# Substitutions in a minibinder against a Halorubrum DUF2226 protein

A lysine sits among the strands of this site, its charged tip and long hydrocarbon stem offering two kinds of chemistry beside a helix. The target is a DUF2226 domain-containing protein from Halorubrum, possibly a single domain of it, and the binder is a helical minibinder of 94 residues. All structures here are modelled, and all binding effects are computed from them rather than measured.

Target sequence: MDEYHETLGRVASCILSSDDTIRQSRVFQVDGRLYKGYQIVRDNNIINVVSTKESGYINVELTTTLAARLQGIIDEADLERIVKQQQNSINQNIDKSEALDLHLRQELPDLDDESTRAAMEEIEEVVDDTDVRLDWVTYNDSGLLNGFTLYTRLFPESLSIESYDQSVNRISHYGPKVEDGFTNAFGSFLEDIEADDEEVPTGGGDSEEVGQGVGGRGFA

Starting design: SEKKEKEIQFFTLADFLLHEELLTKEEIKEYLKMYDIEFLKEFLDALEEYAKGNKNHYLIKYLDIIFNKKGSKKYEKRLKFVIEIAKEVIKEME

Predicted complex (target, then binder):
């Protein structure tokens, strides 16, 4: 067994020795590169633990997008209403996917707006002076802000149950804090659609629009 | 605990063999021969029960994680391939 697969086995051992729940194990391809990932749950956060042979490290990631959250709360009646609204607006028949795309383009923040960038800077302060990194996620290569990925890195040379646990704790700790700031700044349109039953875990990893976090794209 | 260690060993071996589709029969045999025969018998039993659709084995939950409960001919073919190799290895070790 080569070094990469031995490292993956050690990661799996760390996960299974902890209280984390593994939801999925997957091999997937992103931008022509083959990844292996474990999707886990810690403190109601969905976290993706992913690696590729070429990188030499493991990412511990949490990705959230407004597109994924919208899809998670929308019901059929909401969807039909959105379809009618968008068809009327453009005077053209469109399918559900096209209607959701148009709706998101109308609601998502514009990266060119100073108010958007100011809020992004405030949110970045949550993880300033930490080893947690924040990458912003855009919508379909547009100038629209969709979400974020938080991540830390694990290195095979120092991988242990303790270092694994510390990395997942950091993501689990900062994930909800960043998401609260993000939702307060950019998520108000979701309140108009939302039903009572909104116990969606932070970092819902099944986003079709994952942008920069490879784990979110791979588990979509 | 000893049971937990066995579960970890099962998950890591199954996850590796079932997801690494480029492994040859000979490579799979070499990996399987690294384990004691009693473990391999339990490994085989869990895979066979899963292939039958039975949920009686305590290790079935790990196979659900590996395959994400999605039925596909690709996953069924790979599972059968690994099962047959495990049978051969156990017979050779007995």
């Amino acid at each position: 067994m080569d070094e990469y697969h031995e490292t993956l086995g050690r990661v799996a051992s760390c996960i299974l020795s902890s209280d984390d729940t593994i939801r999925q194990s997957r091999v997937f391809q992103v931008d022509g590169r083959l990844y292996k990932g474990y999707q886990i749950v810690r403190d109601n956060n969905i976290i993706n633990v992913v690696s590729t042979k070429e990188s030499g490290y493991i990412n511990v990631e949490l990705t959230t997008t407004l597109a994924a959250r919208l899809q998670g709360i929308i019901d059929e009646a909401d969807l039909e209403r959105i379809v009618k609204q968008q068809q009327n607006s453009i005077n053209q028949n469109i399918d559900k996917s096209e209607a959701l795309d148009l709706h998101l383009r109308q609601e998502l923040p514009d990266l060119d707006d100073e108010s958007t960038r100011a809020a992004m800077e405030e949110i970045e302060e949550v993880v300033d002076d930490t080893d947690v990194r924040l990458d912003w996620v855009t919508y379909n290569d547009s100038g629209l802000l969709n979400g974020f990925t938080l991540y830390t890195r694990l290195f095979p040379e120092s991988l242990s149950i303790e270092s694994y646990d510390q990395s997942v704790n950091r993501i689990s700790h900062y994930g909800p804090k960043v998401e609260d700031g993000f939702t307060n700044a950019f998520g108000s349109f979701l309140e108009d659609i939302e039903a009572d039953d909104e116990e969606v875990p932070t970092g819902g990893g099944d986003s079709e629009e994952v942008g920069q976090g490879v784990g979110g794209r791979g588990f979509a | 605990s000893e049971k937990k260690e066995k579960e970890i060993q099962f998950f890591t071996l199954a996850d590796f063999l079932l997801h690494e589709e480029l492994l040859t029969k000979e490579e799979i045999k070499e990996y399987l021969k690294m384990y004691d025969i009693e473990f391999l018998k339990e490994f085989l039993d869990a895979l066979e029960e899963y292939a039958k659709g039975n949920k009686n084995h305590y290790l079935i939950k790990y196979l659900d994680i590996i395959f994400n409960k999605k039925g596909s001919k690709k996953y069924e073919k790979r599972l059968k391939f690994v099962i047959e190799i495990a049978k051969e290895v156990i017979k050779e070790m007995e």

At the start, binder helix 1 lays Ile8, Phe11, Thr12 and Phe16 along the target helix, while its Asp15 and His19 reach target Ser25 and that lysine, Lys36. Binder Ile65, in helix 4, makes a backbone hydrogen bond with Ser25. This design is the current lead until a variant outranks it.

## Step 1: I8Q and I65V

With I8Q and I65V, the binder is predicted to grip the target about the same. Gln8 still lies against target Ser13 and Leu16 and adds a hydrogen bond to Ser17. Val65 keeps the backbone bond to target Ser25, while binder Asn68 loses its hydrogen bond to target Gln24. The gains and losses may cancel, and neither substitution is kept.

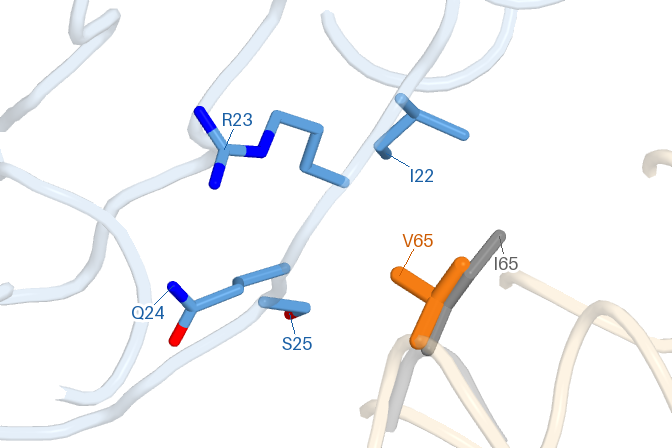
I65V beside target Ile22, Arg23, Gln24 and Ser25, with the old side chain gray, the new one orange and target residues blue. Throughout, dashed lines are the polar contacts of just the one model drawn; some don't hold up in repeat predictions, and the text doesn't count them.

## Step 2: T12I and E20F

T12I with E20F is predicted to improve binding. In the loop after helix 1, Glu20 touches and hydrogen-bonds to target His5 alone, whereas Phe20 spreads across target His5, Leu8, Val27 and Lys36. An aromatic ring plausibly suits these aliphatic side chains and the lysine stem. Ile12 covers target Gly9, as threonine does. The contacts point toward Phe20, but the pair shares the credit, and both enter the current lead.

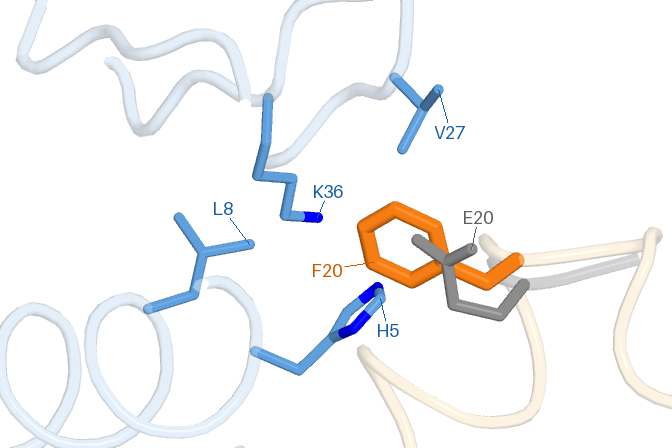
E20F with target His5, Leu8, Val27 and Lys36.

## Step 3: H19N and Y31F

The H19N/Y31F variant should, by prediction, bind as well as the current lead. Asn19 gives up histidine's hydrogen bond to target Lys36 but finds the Ser25 backbone and stays against Arg26 and Val27, so one polar contact may replace another. In helix 2, Phe31 touches target Met1 as tyrosine does, suggesting the hydroxyl is dispensable. Neither is adopted.

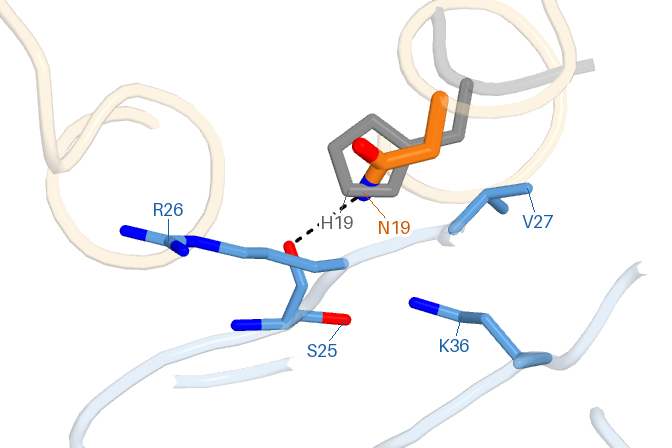
H19N with target Ser25, Arg26, Val27 and Lys36.

## Step 4: F11I, F16W, F20A and I65V

Note on F11I, F16W, F20A and I65V: predicted binding drops sharply. The variant has no reliable placement on the target, so only the old contacts offer clues. Binder Phe11 normally fits among target Ala12, Leu16, Ile22 and Tyr38. Removing that ring along with Phe20 probably strips away much of the nonpolar contact, although no single substitution can be blamed.

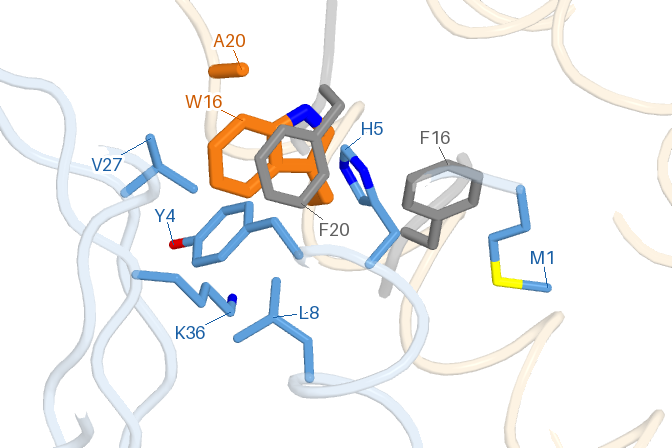
F16W and F20A with target Met1, His5, Leu8, Val27 and Lys36.

## Step 5: F11L, D15I, F16L and I65A

Computed binding with F11L, D15I, F16L and I65A worsens greatly, and again the bound arrangement is uncertain. Isoleucine cannot reproduce Asp15's hydrogen bond to target Ser25 or its salt bridge to Lys36, and the other substitutions all shrink side chains that touch the target. Polar and nonpolar losses may both contribute.

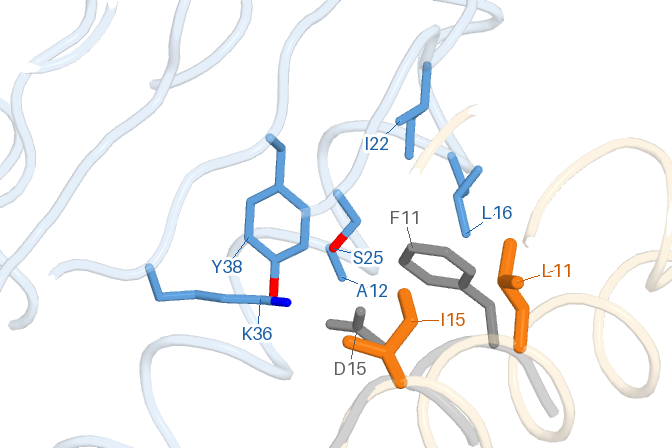
F11L and D15I, laid onto the earlier design's pose, with target Ala12, Leu16, Ile22, Ser25, Lys36 and Tyr38.

## Step 6: H19M, Y31F, A46V and N68K

With H19M, Y31F, A46V and N68K, the modelled grip is far worse. Met19 only grazes the target strands and lacks the hydrogen bond to Lys36. Lys68, in a binder loop, brings positive charge near target Arg26, and binder Ile65 loses its backbone bond. Phe31 still meets target Met1, while position 46, in helix 3, makes no lasting target contact. Lost polar bonding and charge repulsion are plausible causes.

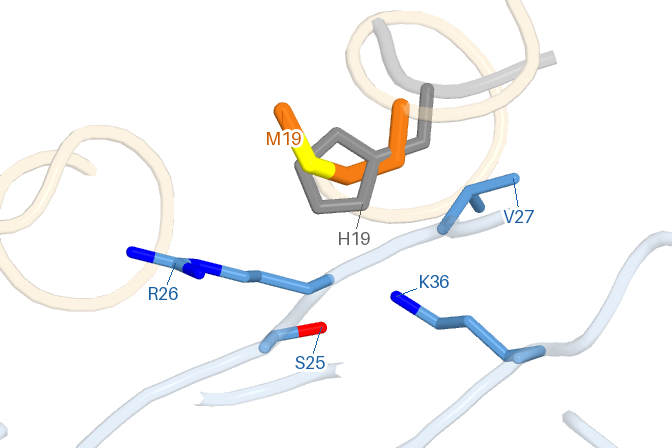
H19M with target Ser25, Arg26, Val27 and Lys36.

## Step 7: I8Y and F20L

I8Y with F20L is expected to impair binding severely. Leu20 reaches only target His5, abandoning Leu8, Val27 and Lys36, which suggests that hydrophobicity without the ring's reach is insufficient. The bulky Tyr8 leaves target Ser13 and hydrogen-bonds to the backbone of target Leu16, while binder Lys4 loses its own bond there. Either substitution could be costly.

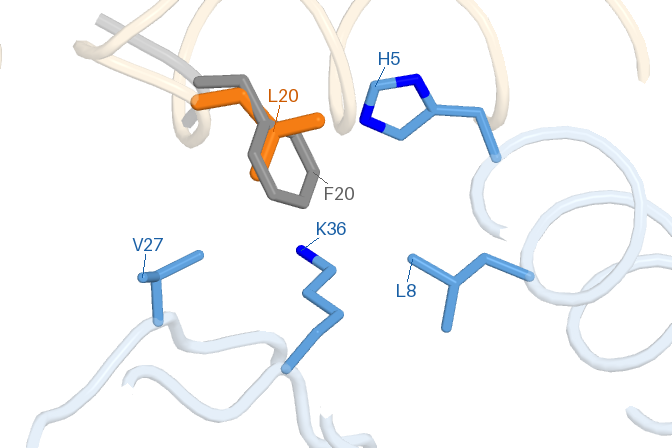
F20L with target His5, Leu8, Val27 and Lys36.

## Step 8: I12T and F16T

The I12T/F16T variant is expected to bind less tightly than the current lead. Thr12 still touches target Gly9 and Thr16 still touches target His5, and binder Phe20 and Tyr31 even gain contacts. The contacts therefore do not explain the decline, though smaller, more polar side chains may cover the target helix less fully.

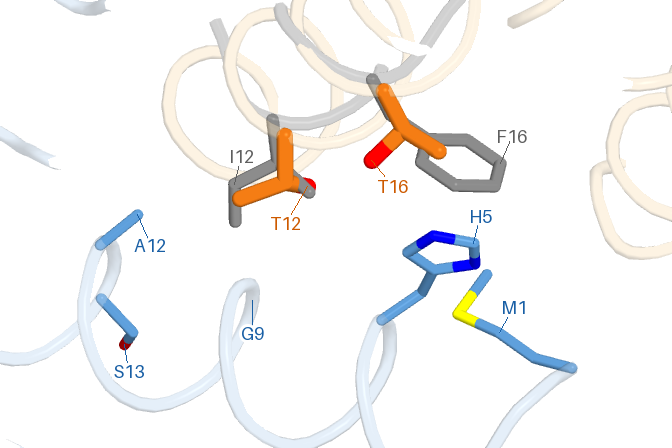
I12T and F16T with target Met1, His5, Gly9, Ala12 and Ser13.

## Step 9: I8L, F20W, Y31L and Y62H

Note on I8L, F20W, Y31L and Y62H: computed binding falls steeply, and no trustworthy complex emerges. Tryptophan may be too large for the space Phe20 fills between the target's helix and strands. That remains a guess, since binder positions 8 and 62, near target Leu16, and position 31, on target Met1, change too.

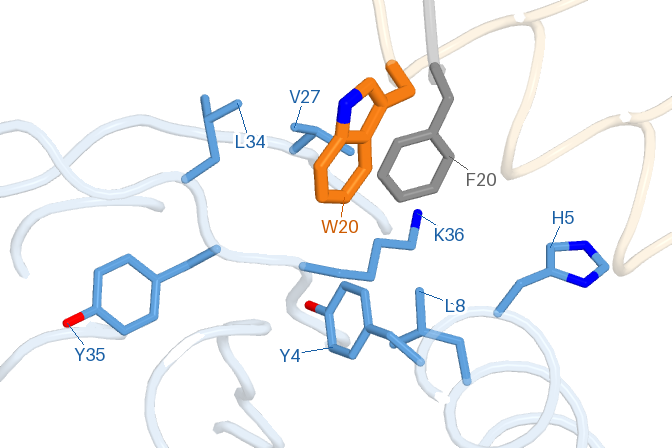
F20W with target Tyr4, His5, Leu8, Val27, Leu34 and Lys36.

## Step 10: F11Y and I66E

Predicted binding with F11Y and I66E worsens greatly. Tyr11 keeps target Leu16 and Ile22 but loses Ala12 and Tyr38, as though its hydroxyl fits poorly in this largely nonpolar patch. In helix 4, Ile66 only brushes target Ser25, whereas Glu66 forms a salt bridge with target Arg26. Its neighbour Ile65 loses the backbone bond, and the new charge pair does not rescue the variant.

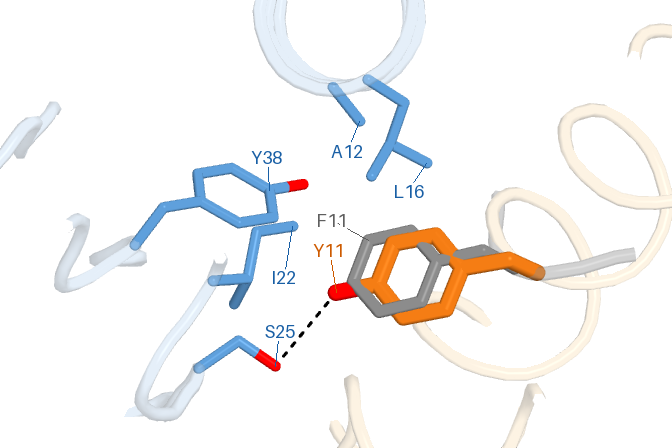
F11Y with target Ala12, Leu16, Ile22, Ser25 and Tyr38.

## Step 11: I12T, F16T, H19A and N68F

With I12T, F16T, H19A and N68F, the predicted grip is far worse. Thr12 stays on target Gly9, but Thr16 scarcely reaches target His5, and Ala19 loses the bond to target Lys36 and most strand contact. Phe68 rests on target Gln24, as asparagine does. The drop exceeds that of the threonines alone in step 8, and the contacts make Ala19 the likelier reason.

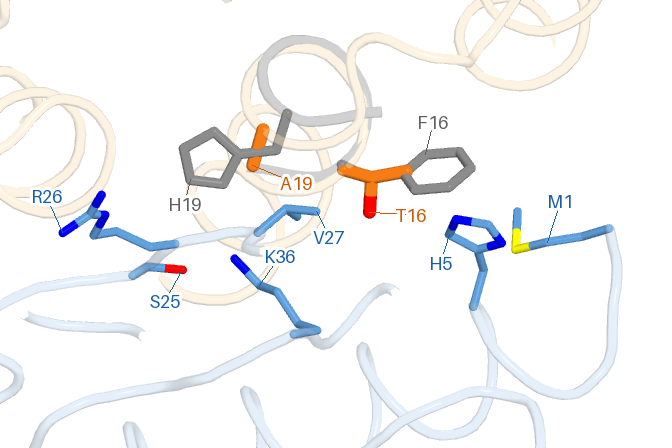
H19A and F16T with target His5, Ser25, Arg26, Val27 and Lys36.

## Step 12: F16S, F20Y, Y31F and N68W

Together, F16S, F20Y, Y31F and N68W are predicted to impair binding. Ser16 lets go of target His5, and Phe31 of target Met1. Tyr20 holds target His5 and Val27 but trades Leu8 and Lys36 for Leu34. Trp68 spans target Gln24 and Arg26, apparently too little to offset the thinner coverage around the target's N-terminus.

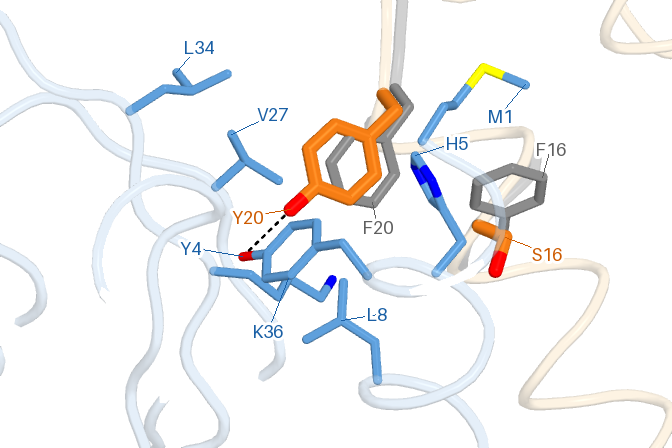
F20Y and F16S with target Met1, His5, Leu8, Val27, Leu34 and Lys36.

## Step 13: I12L and D15N

The I12L/D15N variant should match the current lead in modelled binding. Leu12 covers target Gly9 as before. Asn15 loses the salt bridge to target Lys36 but keeps the hydrogen bond to Ser25. Binder His19 switches its bond from Lys36 to Ser25, and the backbone of binder Phe20 picks up Lys36. The charge at position 15 thus seems dispensable when the polar network can rearrange. The lead is unchanged.

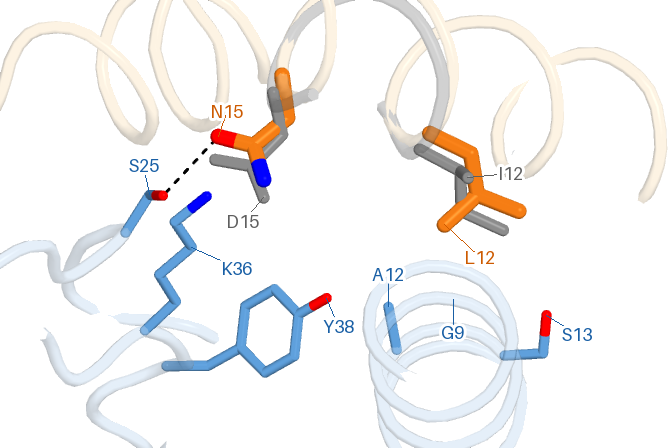
I12L and D15N with target Gly9, Ala12, Ser25, Lys36 and Tyr38.

## Step 14: I8V and D15M

Note on I8V and D15M: predicted binding goes far down. Val8 retains target Ser13 and Leu16. Met15 lies against target Ser25 and Tyr38 with neither hydrogen bond nor salt bridge. Binder His19 and Phe20 rearrange just as in step 13, so the comparison suggests that position 15 needs a polar partner for Ser25, although the smaller Val8 may contribute.

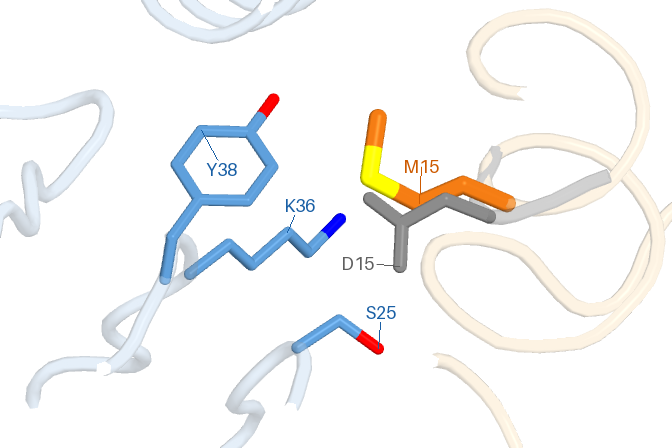
D15M with target Ser25, Lys36 and Tyr38.

## Step 15: D15S, F20W, Y31H and I66V

Modelled binding with D15S, F20W, Y31H and I66V worsens greatly, leaving no dependable pose to inspect. Ser15 is polar but may be too short to reach target Ser25, and Trp20 may again crowd the space by target Leu8 and Val27. Their effects cannot be separated from those at binder positions 31 and 66.

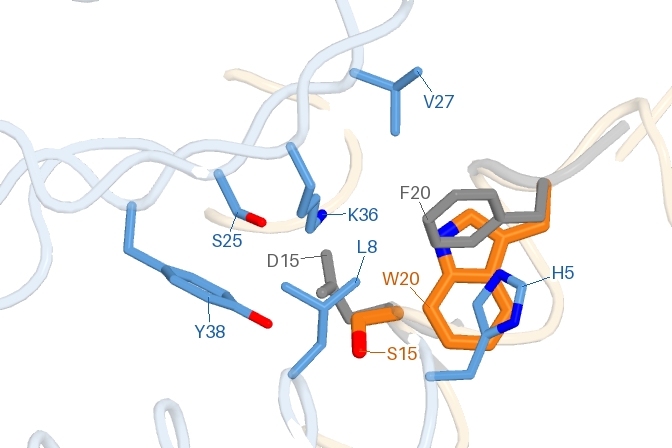
F20W and D15S, laid onto the earlier design's pose, with target His5, Leu8, Ser25, Val27, Lys36 and Tyr38.

## Step 16: Y31W, Y35N, N68F and G71S

With Y31W, Y35N, N68F and G71S, the binder is predicted to grip better. The larger Trp31 extends from target Met1 to His5, while binder Ile12 gains target Ala12 and binder Phe16 gains target Leu8. Phe68 stays on target Gln24, and binder loop positions 35 and 71 make no persistent target contact before or after. Fuller packing along the target helix may outweigh the loss of Ile65's backbone bond. No substitution is isolated, and all four enter the current lead.

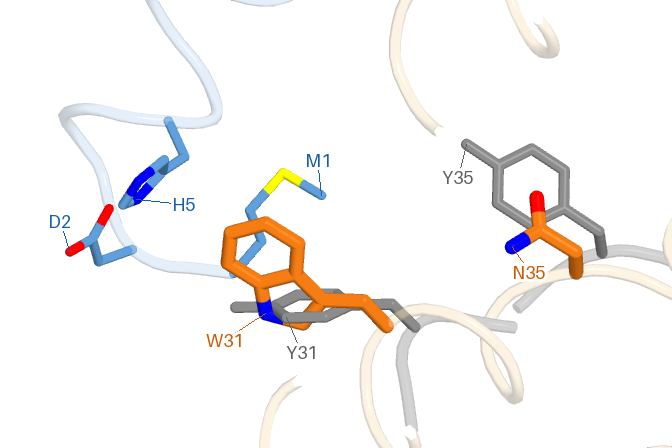
Y31W and Y35N with target Met1, Asp2 and His5.

## Step 17: I8A, I12Q, F16Y and H19P

I8A, I12Q, F16Y and H19P are expected to impair binding severely. Ala8 and Gln12 only skim the target helix, Tyr16 keeps target His5 but loses Met1 and Leu8, and Pro19 retains only target Val27. Proline may also distort the end of helix 1. Binder Lys4 loses its hydrogen bond, and although Ile65 regains its own, the broad retreat of helix 1 probably dominates.

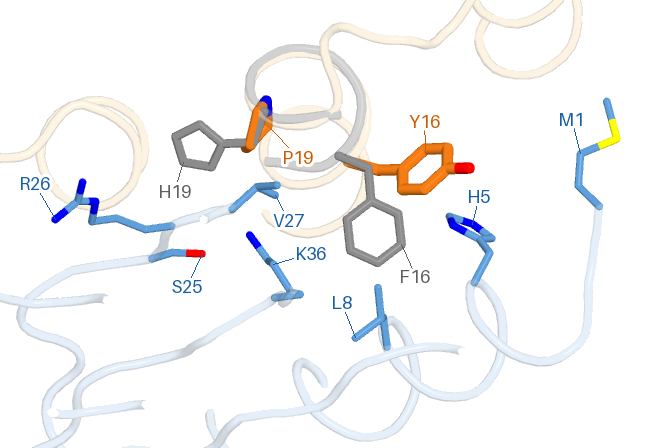
F16Y and H19P with target Met1, His5, Leu8, Ser25, Val27 and Lys36.

## The resulting design

The best design overall comes from step 16 and carries T12I, E20F, Y31W, Y35N, N68F and G71S. Its interface is confidently modelled, and its predicted binding is far better than that of the start.

Final design: SEKKEKEIQFFILADFLLHFELLTKEEIKEWLKMNDIEFLKEFLDALEEYAKGNKNHYLIKYLDIIFFKKSSKKYEKRLKFVIEIAKEVIKEME

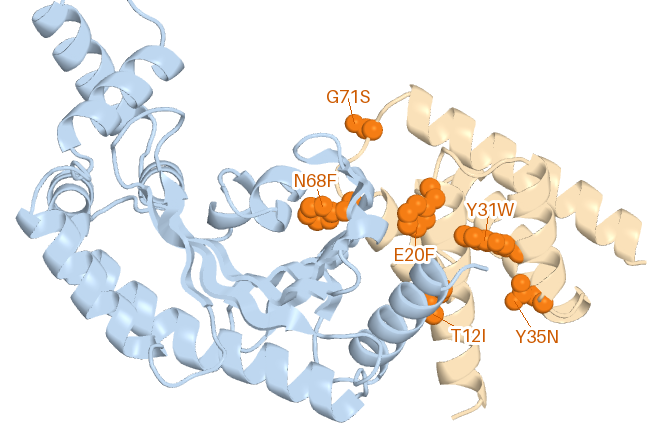
The whole final complex, with the target pale blue, the binder pale orange and side chains that differ from the start as orange spheres.

## What this target wants from a binder

The predictions favor broad nonpolar coverage of the target helix, with polar contacts toward the strands. Because substitutions come in groups, each positional preference is an inference.

Phenylalanine is favored at binder position 11, among target Ala12, Leu16, Ile22 and Tyr38, and at position 20, across target His5, Leu8, Val27 and Lys36. Binder Phe16 and Trp31 cover the region around target Met1 and His5. Position 12 suits isoleucine or leucine over target Gly9, and position 8 accepts isoleucine or glutamine.

Facing target Ser25 and Lys36, the predictions favor hydrogen bonding: aspartate or asparagine at binder position 15, and histidine or asparagine at 19. The salt bridge to Lys36 and the backbone bond from binder Ile65 each appear expendable when other contacts compensate.

The changes to avoid are shrinking, enlarging or hydroxylating the rings at binder positions 11, 16 and 20, placing nonpolar residues at 15 or 19, and putting proline in helix 1.